Editing a nanobody against a plasmid stabilization system protein

The target is a plasmid stabilization system protein from the Bacteroidota/Chlorobiota group: MNFSIVWSEFAESQLDEIYDYYCGEVGKEFAAKFVKGIINEPNKLLTTPFIGQEEELLKGRKIQYRYLVYKNYKLIYSVDLDNGLIRIADVFDTRQNPPKIRRNK

The starting nanobody, numbered sequentially along its chain, is: ELQLVESGGGLVQAGGSLTVSCAASGFTISSYYMGWSRQAPGKERELVAYITSGGSTNYEDTVKGRFTISRDNAKNTLYLQMNSLKPEDTAMYYCARLFAKTAAPLYWGQGTQVTVSG

The two are predicted to dock like this:
Amino acid sequence: MNFSIVWSEFAESQLDEIYDYYCGEVGKEFAAKFVKGIINEPNKLLTTPFIGQEEELLKGRKIQYRYLVYKNYKLIYSVDLDNGLIRIADVFDTRQNPPKIRRNK
Amino acid sequence: ELQLVESGGGLVQAGGSLTVSCAASGFTISSYYMGWSRQAPGKERELVAYITSGGSTNYEDTVKGRFTISRDNAKNTLYLQMNSLKPEDTAMYYCARLFAKTAAPLYWGQGTQVTVSG
């Protein structure tokens, strides 16, 4: 089965916020490179969709979530086997309070 | 659901021309940065051309003057016209919707194979 990656509207909005944050803190060139790295990280899931660690804080939900780590960010995703999709649900800073991960309902 | 379907690939002789197409559904291509990436065997995927929502174009140096990206907004279709093809242009070509701020592909299709024989 060939997988495709889709980003939720919330996850796309997080990419914008991360870009703007690093533009302010460091600069445009750094922000672009950093966010490009986040965007590219899920590509490994196309061949190994279950390599991400199960997200314990989201257990009990209808959908089983996993995550990858890029620098200080978690990329929260699920595998939709029926549709052949890897769904990126959230991108959040791991230095924040872990319960904030539940913000993506 | 967002879908990108590439077509028009094939075998072409060096020096020849080929146009690949991408039919998009689930979103309006004129509202986004759209592009073409390619991946040759054993190499990383690389963005070779993109068109901004405003219609401005950008090209990788290795394809400038030979490739032309365009779109038909009424058909929601993206095109890549490839002229003066070389064997090193042989790759799987992917249509992509880009994250505008970085031009990084967020979405791409299954690709269409272009093979240039020498």

All structures here, and all verdicts on whether an edit helps, harms or spares binding, are computed rather than measured.

What does Ala104Tyr, in the binder's CDR3 loop, do to the starting design?

Prediction: The edit is computed to be favorable, and this variant becomes the running best. Alanine touches the target's Lys36 and Ile39. Tyrosine keeps both and reaches farther along the same helix to hydrogen-bond with Asn40, so broader coverage probably explains the gain. Nearby, binder Phe99 picks up target Tyr19 and binder Leu106 picks up target Glu12, while binder Thr102 loses target Val35.

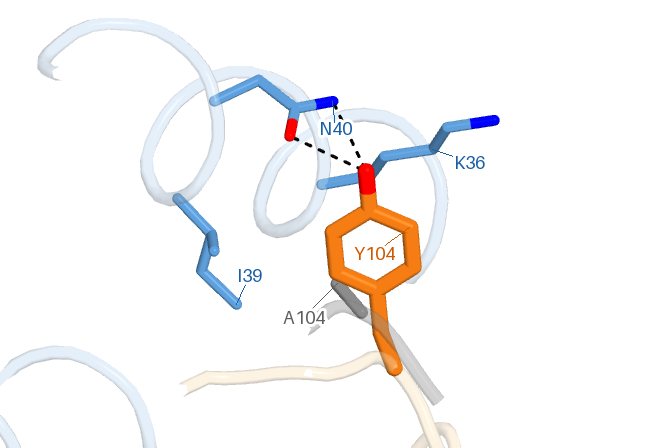
Ala104Tyr, with the old side chain gray, the new one orange, and target Lys36, Ile39 and Asn40 blue. In every panel, a dashed line is a polar contact in that particular model; only those that persist from model to model count as bonds in the text.

How does Leu106Ile, farther along CDR3, compare?

Prediction: Modelled binding is about the same, and the running best keeps leucine. Leucine lies against target Trp7, Glu12 and Ile39, whereas isoleucine retains only Trp7, and binder Phe99 also loses target Ile39. The contacts do not explain why these losses cost so little.

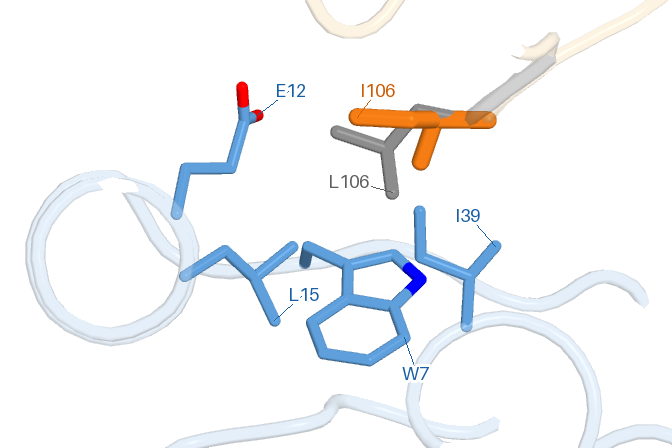
Leu106Ile beside target Trp7, Glu12, Leu15 and Ile39.

What happens with the CDR3 pair Phe99Met/Leu106Trp?

Prediction: The variant underperforms badly in silico and is dropped. Binder Phe99 normally covers target Leu15, Asp16, Tyr19, Val35 and Ile39, with binder Leu106 on the adjoining patch. The edited nanobody cannot be placed reliably on the target, so there are no new contacts to interpret, and neither edit can be blamed alone.

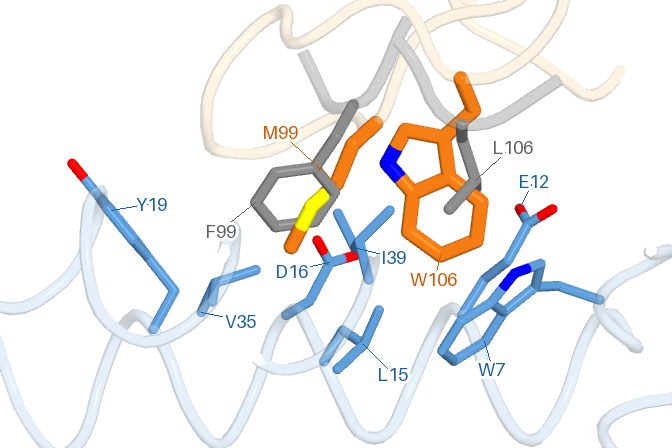
Phe99Met/Leu106Trp with target residues including Trp7, Leu15, Val35 and Ile39.

What follows from Tyr104His, which gives the binder a smaller, more polar ring?

Prediction: Computed binding is far weaker, so tyrosine stays. Histidine still meets target Lys36 and Ile39 but neither touches nor hydrogen-bonds to Asn40. A new contact between binder Leu106 and target Leu15 does not compensate. This stretch of helix seems to prefer a larger, more hydrophobic ring.

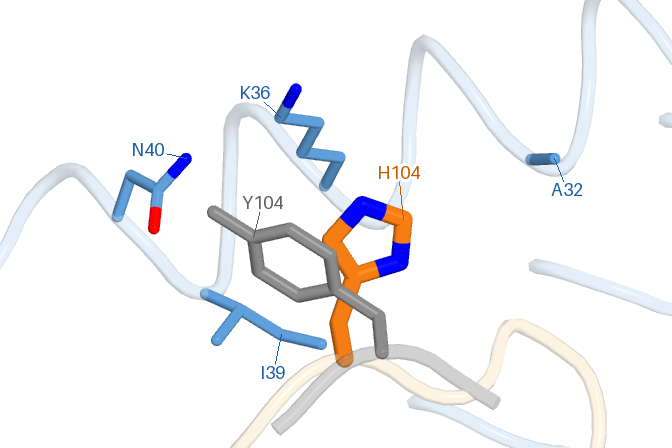
Tyr104His near target Ala32, Lys36, Ile39 and Asn40.

How does the CDR3 edit Thr102Ile fare?

Prediction: It outperforms the running best in silico and is carried forward. Threonine touches target Tyr19 and Ala32, and isoleucine adds Val35 and Lys36. Both side chains branch close to the backbone, but isoleucine offers more hydrocarbon and no hydroxyl, which likely suits this mostly nonpolar patch.

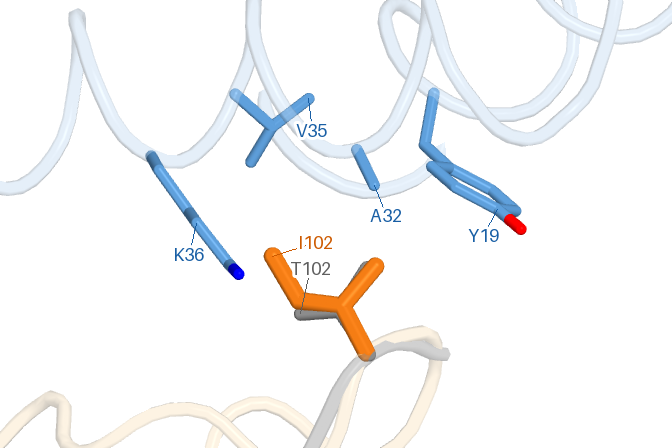
Thr102Ile among target Tyr19, Ala32, Val35 and Lys36.

With that isoleucine in place, what does the reversal Tyr104Ala do?

Prediction: The reversal is computed to be unfavorable and is not kept. Where tyrosine spans target Lys36, Ile39 and Asn40, alanine only grazes Ile39, and binder Phe99 loses target Tyr19 as well. The large ring evidently still contributes alongside binder Ile102.

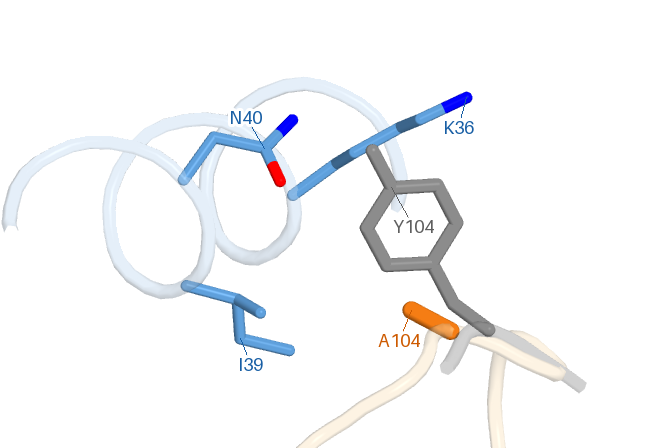
Tyr104Ala opposite target Lys36, Ile39 and Asn40.

What comes of making Lys101Arg/Tyr107Gln together in CDR3?

Prediction: Modelled binding is stronger, and both edits join the running best. Like lysine, arginine forms salt bridges with target Asp16 and Asp20 and leans on Tyr19. Glutamine only brushes target Ile5 and Val6, giving up tyrosine's packing against Val6, Trp7 and Glu12 and its hydrogen bonds to Glu12 and the Trp7 backbone. Binder Phe99 also loses target Tyr19. Arginine may pair better with the acids, but the contacts do not explain the gain, and neither edit is tested alone.

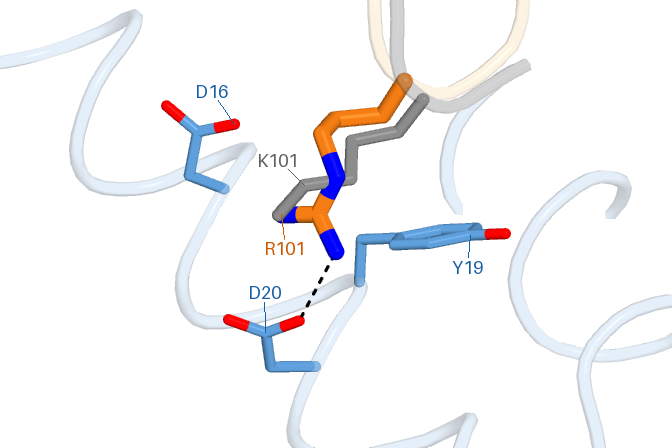
Lys101Arg with target Asp16, Tyr19 and Asp20.

Where does Tyr104Phe/Leu106Met leave the binder?

Prediction: The variant is roughly level in silico and is not adopted. Phenylalanine covers target Lys36, Ile39 and Asn40 without tyrosine's hydrogen bond. Methionine keeps target Trp7 and Glu12, loses Ile39, and hydrogen-bonds to Trp7 through its own backbone. The ring at binder position 104 may matter more than its hydroxyl, although the edits could offset each other.

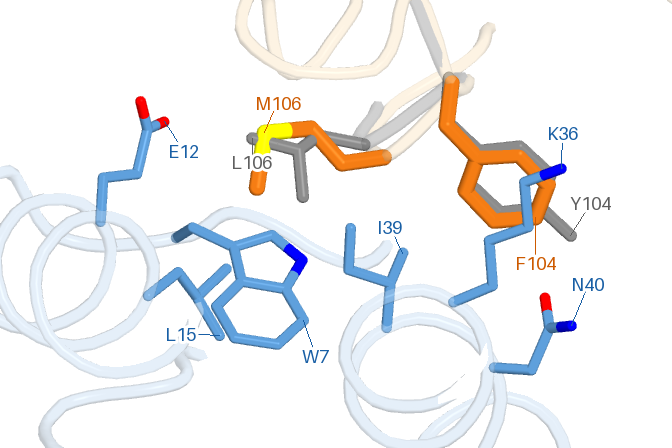
Tyr104Phe/Leu106Met with target residues including Trp7, Glu12, Lys36, Ile39 and Asn40.

What if Ile102Tyr puts another aromatic ring into the binder's loop?

Prediction: The edit is computed to be strongly unfavorable, and isoleucine remains. Tyrosine touches only target Ala32, surrendering Tyr19, Val35 and Lys36. The long, rigid ring probably cannot settle where a compact branched chain fits.

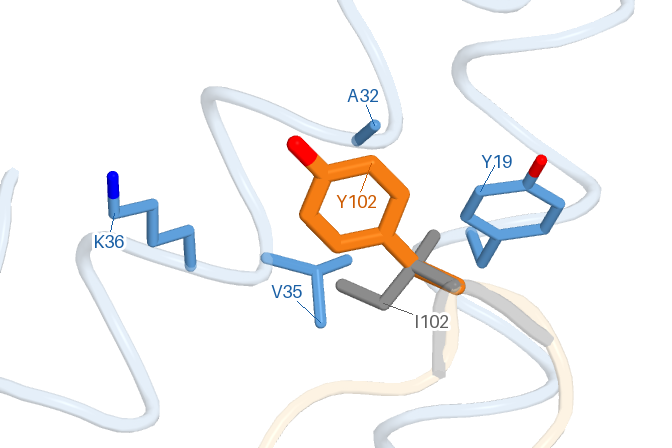
Ile102Tyr beside target Tyr19, Ala32, Val35 and Lys36.

How does the binder respond to Phe99His?

Prediction: Its computed binding is weaker, so the edit is set aside. In the running best, phenylalanine contacts target Glu12, Leu15, Asp16, Val35 and Ile39. Histidine rests only against Leu15 and hydrogen-bonds to Asp16. Binder Arg101 trades its salt bridge with target Asp16 for simple contact, and binder Ile102 loses target Lys36. A small polar ring seems a poor cover for this hydrophobic surface.

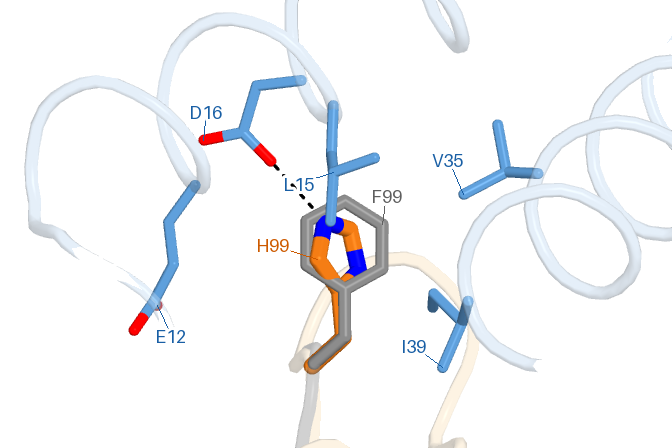
Phe99His among target Glu12, Leu15, Asp16, Val35 and Ile39.

What about Phe99Trp at the same binder position?

Prediction: Expected binding is essentially unchanged, and phenylalanine stays. Tryptophan preserves contact with target Glu12, Leu15, Val35 and Ile39, adds Tyr19 and hydrogen-bonds to Asp16, while binder Ile102 loses target Val35. There appears to be room for a bigger ring, though no net reward for it.

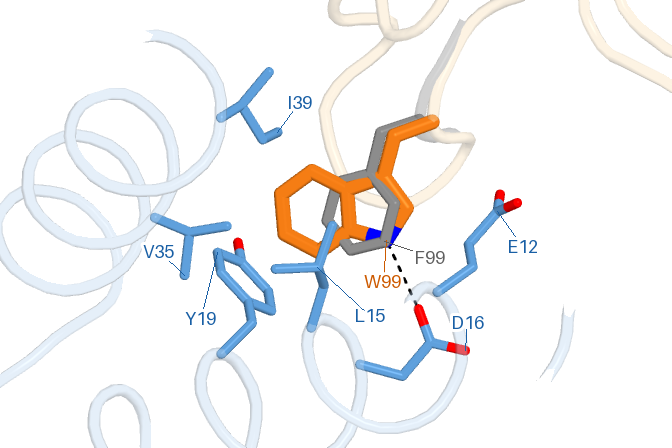
Phe99Trp with target Glu12, Leu15, Asp16, Tyr19, Val35 and Ile39.

What is the effect of Tyr104Arg on the binder?

Prediction: This variant underperforms in silico by a wide margin and is discarded. Arginine loses tyrosine's hold on target Ile39 and Asn40 and brings its positive charge close to the equally positive Lys36, which it still touches. Repulsion and lost ring packing plausibly both contribute.

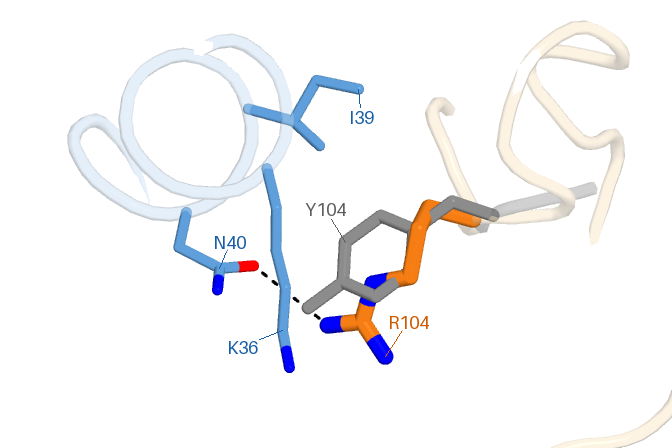
Tyr104Arg near target Lys36, Ile39 and Asn40.

How does the binder do with Phe99Ile/Arg101Met?

Prediction: The pair is computed to be unfavorable, leaving the running best in place. Of phenylalanine's partners, isoleucine keeps only target Leu15. Methionine lies along target Leu15, Asp16 and Tyr19 but cannot replace arginine's salt bridges to Asp16 and Asp20. Either loss could account for the result, which comes despite a new contact from binder Trp108 to target Asn43.

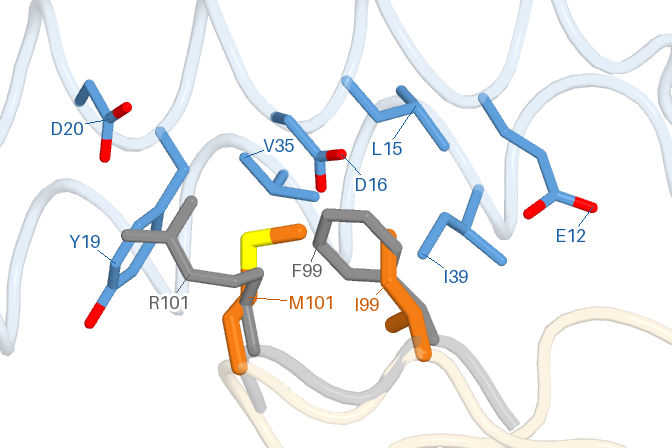
Phe99Ile/Arg101Met with target residues including Leu15, Asp16, Tyr19 and Asp20.

What does Tyr104Trp do for the binder?

Prediction: It performs about as well in silico, and tyrosine is retained. Tryptophan reproduces the contacts with target Lys36, Ile39 and Asn40, including the hydrogen bond to Asn40. This supports the idea that a large, uncharged aromatic face is what suits the site.

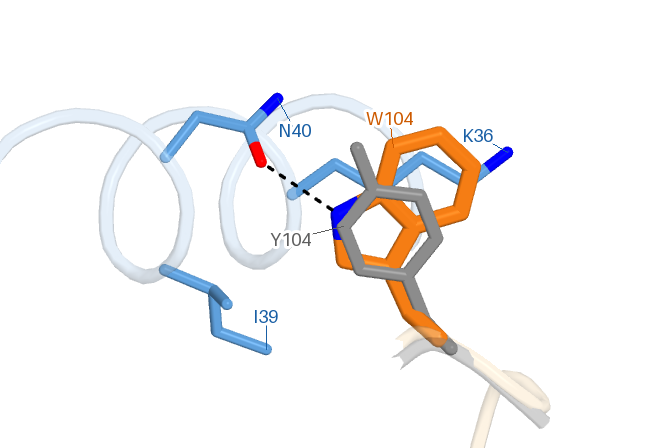
Tyr104Trp alongside target Lys36, Ile39 and Asn40.

What happens when the binder takes Leu106His?

Prediction: Modelled binding weakens, so leucine stays. Histidine keeps target Trp7, Glu12 and Ile39, hydrogen-bonds to Glu12, and bonds to Trp7 through its backbone. Binder Gln107 also gains a hydrogen bond to the target's Trp7 backbone. These contacts alone do not explain the decline. Perhaps stripping water from a polar ring costs more than the new bonds repay.

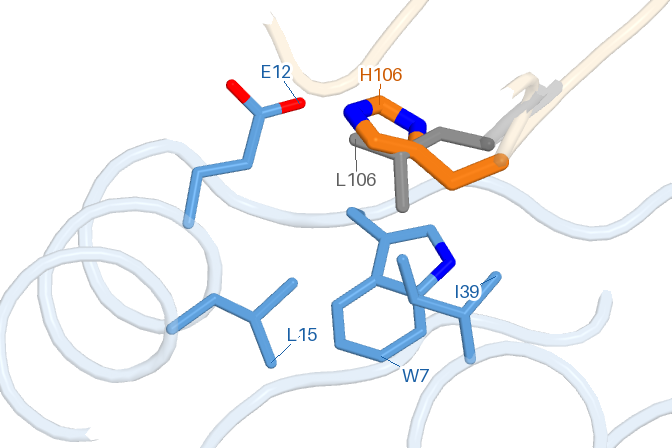
Leu106His beside target Trp7, Glu12, Leu15 and Ile39.

How does Phe99Tyr, which adds a hydroxyl to the binder's ring, turn out?

Prediction: The edit is computed to be about neutral and is not carried forward. Tyrosine still covers target Leu15, Asp16, Val35 and Ile39, though no longer Glu12, and hydrogen-bonds to Asp16 and to the backbone of Leu15 and Asp16. The shared aromatic packing seems to count for more than these additions.

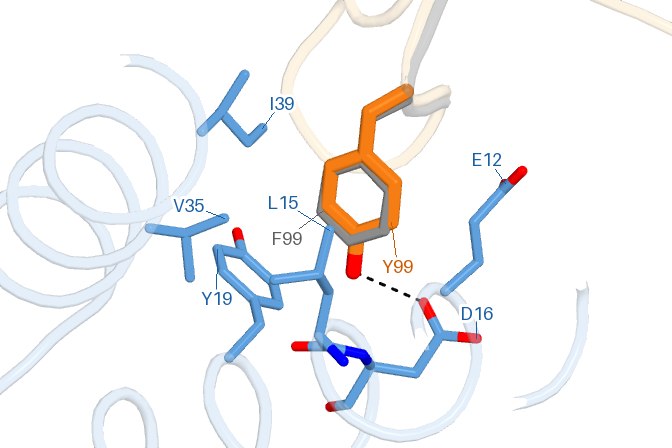
Phe99Tyr among target Glu12, Leu15, Asp16, Tyr19, Val35 and Ile39.

What results from Ala103Val in the middle of CDR3?

Prediction: Computed binding hardly moves, and alanine remains. Neither side chain makes lasting contact with the target, which probably explains why the extra hydrocarbon brings nothing.

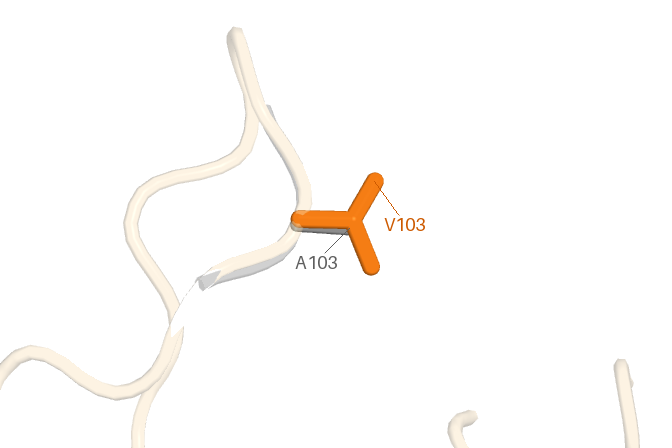
Ala103Val, with no target residue near enough to be drawn.

How does the CDR3 pair Leu98Tyr/Leu106Ile compare?

Prediction: It underperforms the running best in silico and is rejected. Binder Leu98 skims target Glu12, and tyrosine finds no stable partner on the target. Isoleucine here keeps all of Leu106's target partners, Trp7, Glu12 and Ile39. Since Leu106Ile is neutral in an earlier design, suspicion falls on Leu98Tyr, but the contacts offer no clear cause.

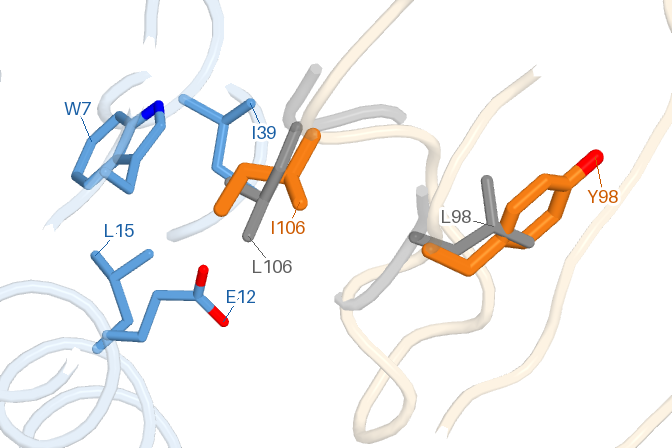
Leu98Tyr/Leu106Ile near target Trp7, Glu12, Leu15 and Ile39.

The best design overall carries Lys101Arg/Thr102Ile/Ala104Tyr/Tyr107Gln. Its predicted binding is far stronger than the starting nanobody's, and its interface is modelled with confidence. Its sequence is: ELQLVESGGGLVQAGGSLTVSCAASGFTISSYYMGWSRQAPGKERELVAYITSGGSTNYEDTVKGRFTISRDNAKNTLYLQMNSLKPEDTAMYYCARLFARIAYPLQWGQGTQVTVSG

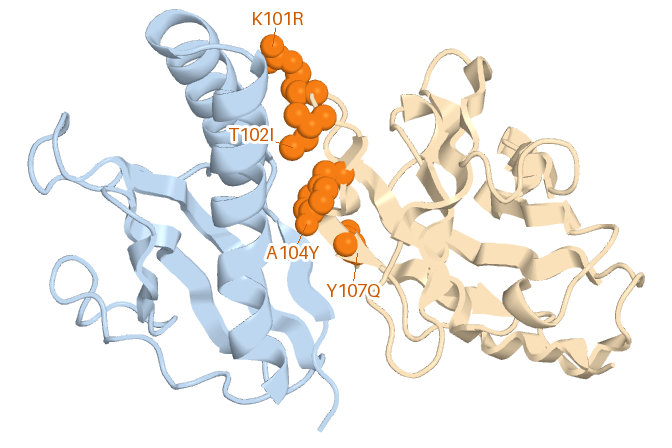
The whole final complex, with the target pale blue, the binder pale orange and the side chains that differ from the start as orange spheres.

For this target, the predictions favor a CDR3 that lays hydrophobic side chains across the helices and meets their acids with positive charge. Binder position 99 does best with phenylalanine, tyrosine or tryptophan over target Leu15, Val35 and Ile39. Binder position 104 likewise favors a large aromatic ring, along target Lys36, Ile39 and Asn40. Isoleucine suits binder position 102, against target Tyr19, Ala32, Val35 and Lys36, and leucine or a similar nonpolar chain suits binder position 106, beside target Trp7.

Salt bridges run from binder Arg101 to target Asp16 and Asp20, from binder Arg97 to target Glu12, and from the binder's framework Glu1 to target Arg87, although no variant tests Arg97 or Glu1. In the binder, the predictions disfavor histidine at 99, 104 or 106, tyrosine at 102, and a positive charge at 104 next to target Lys36. They give no sign that extra hydrogen bonds can substitute for well-fitted nonpolar contact.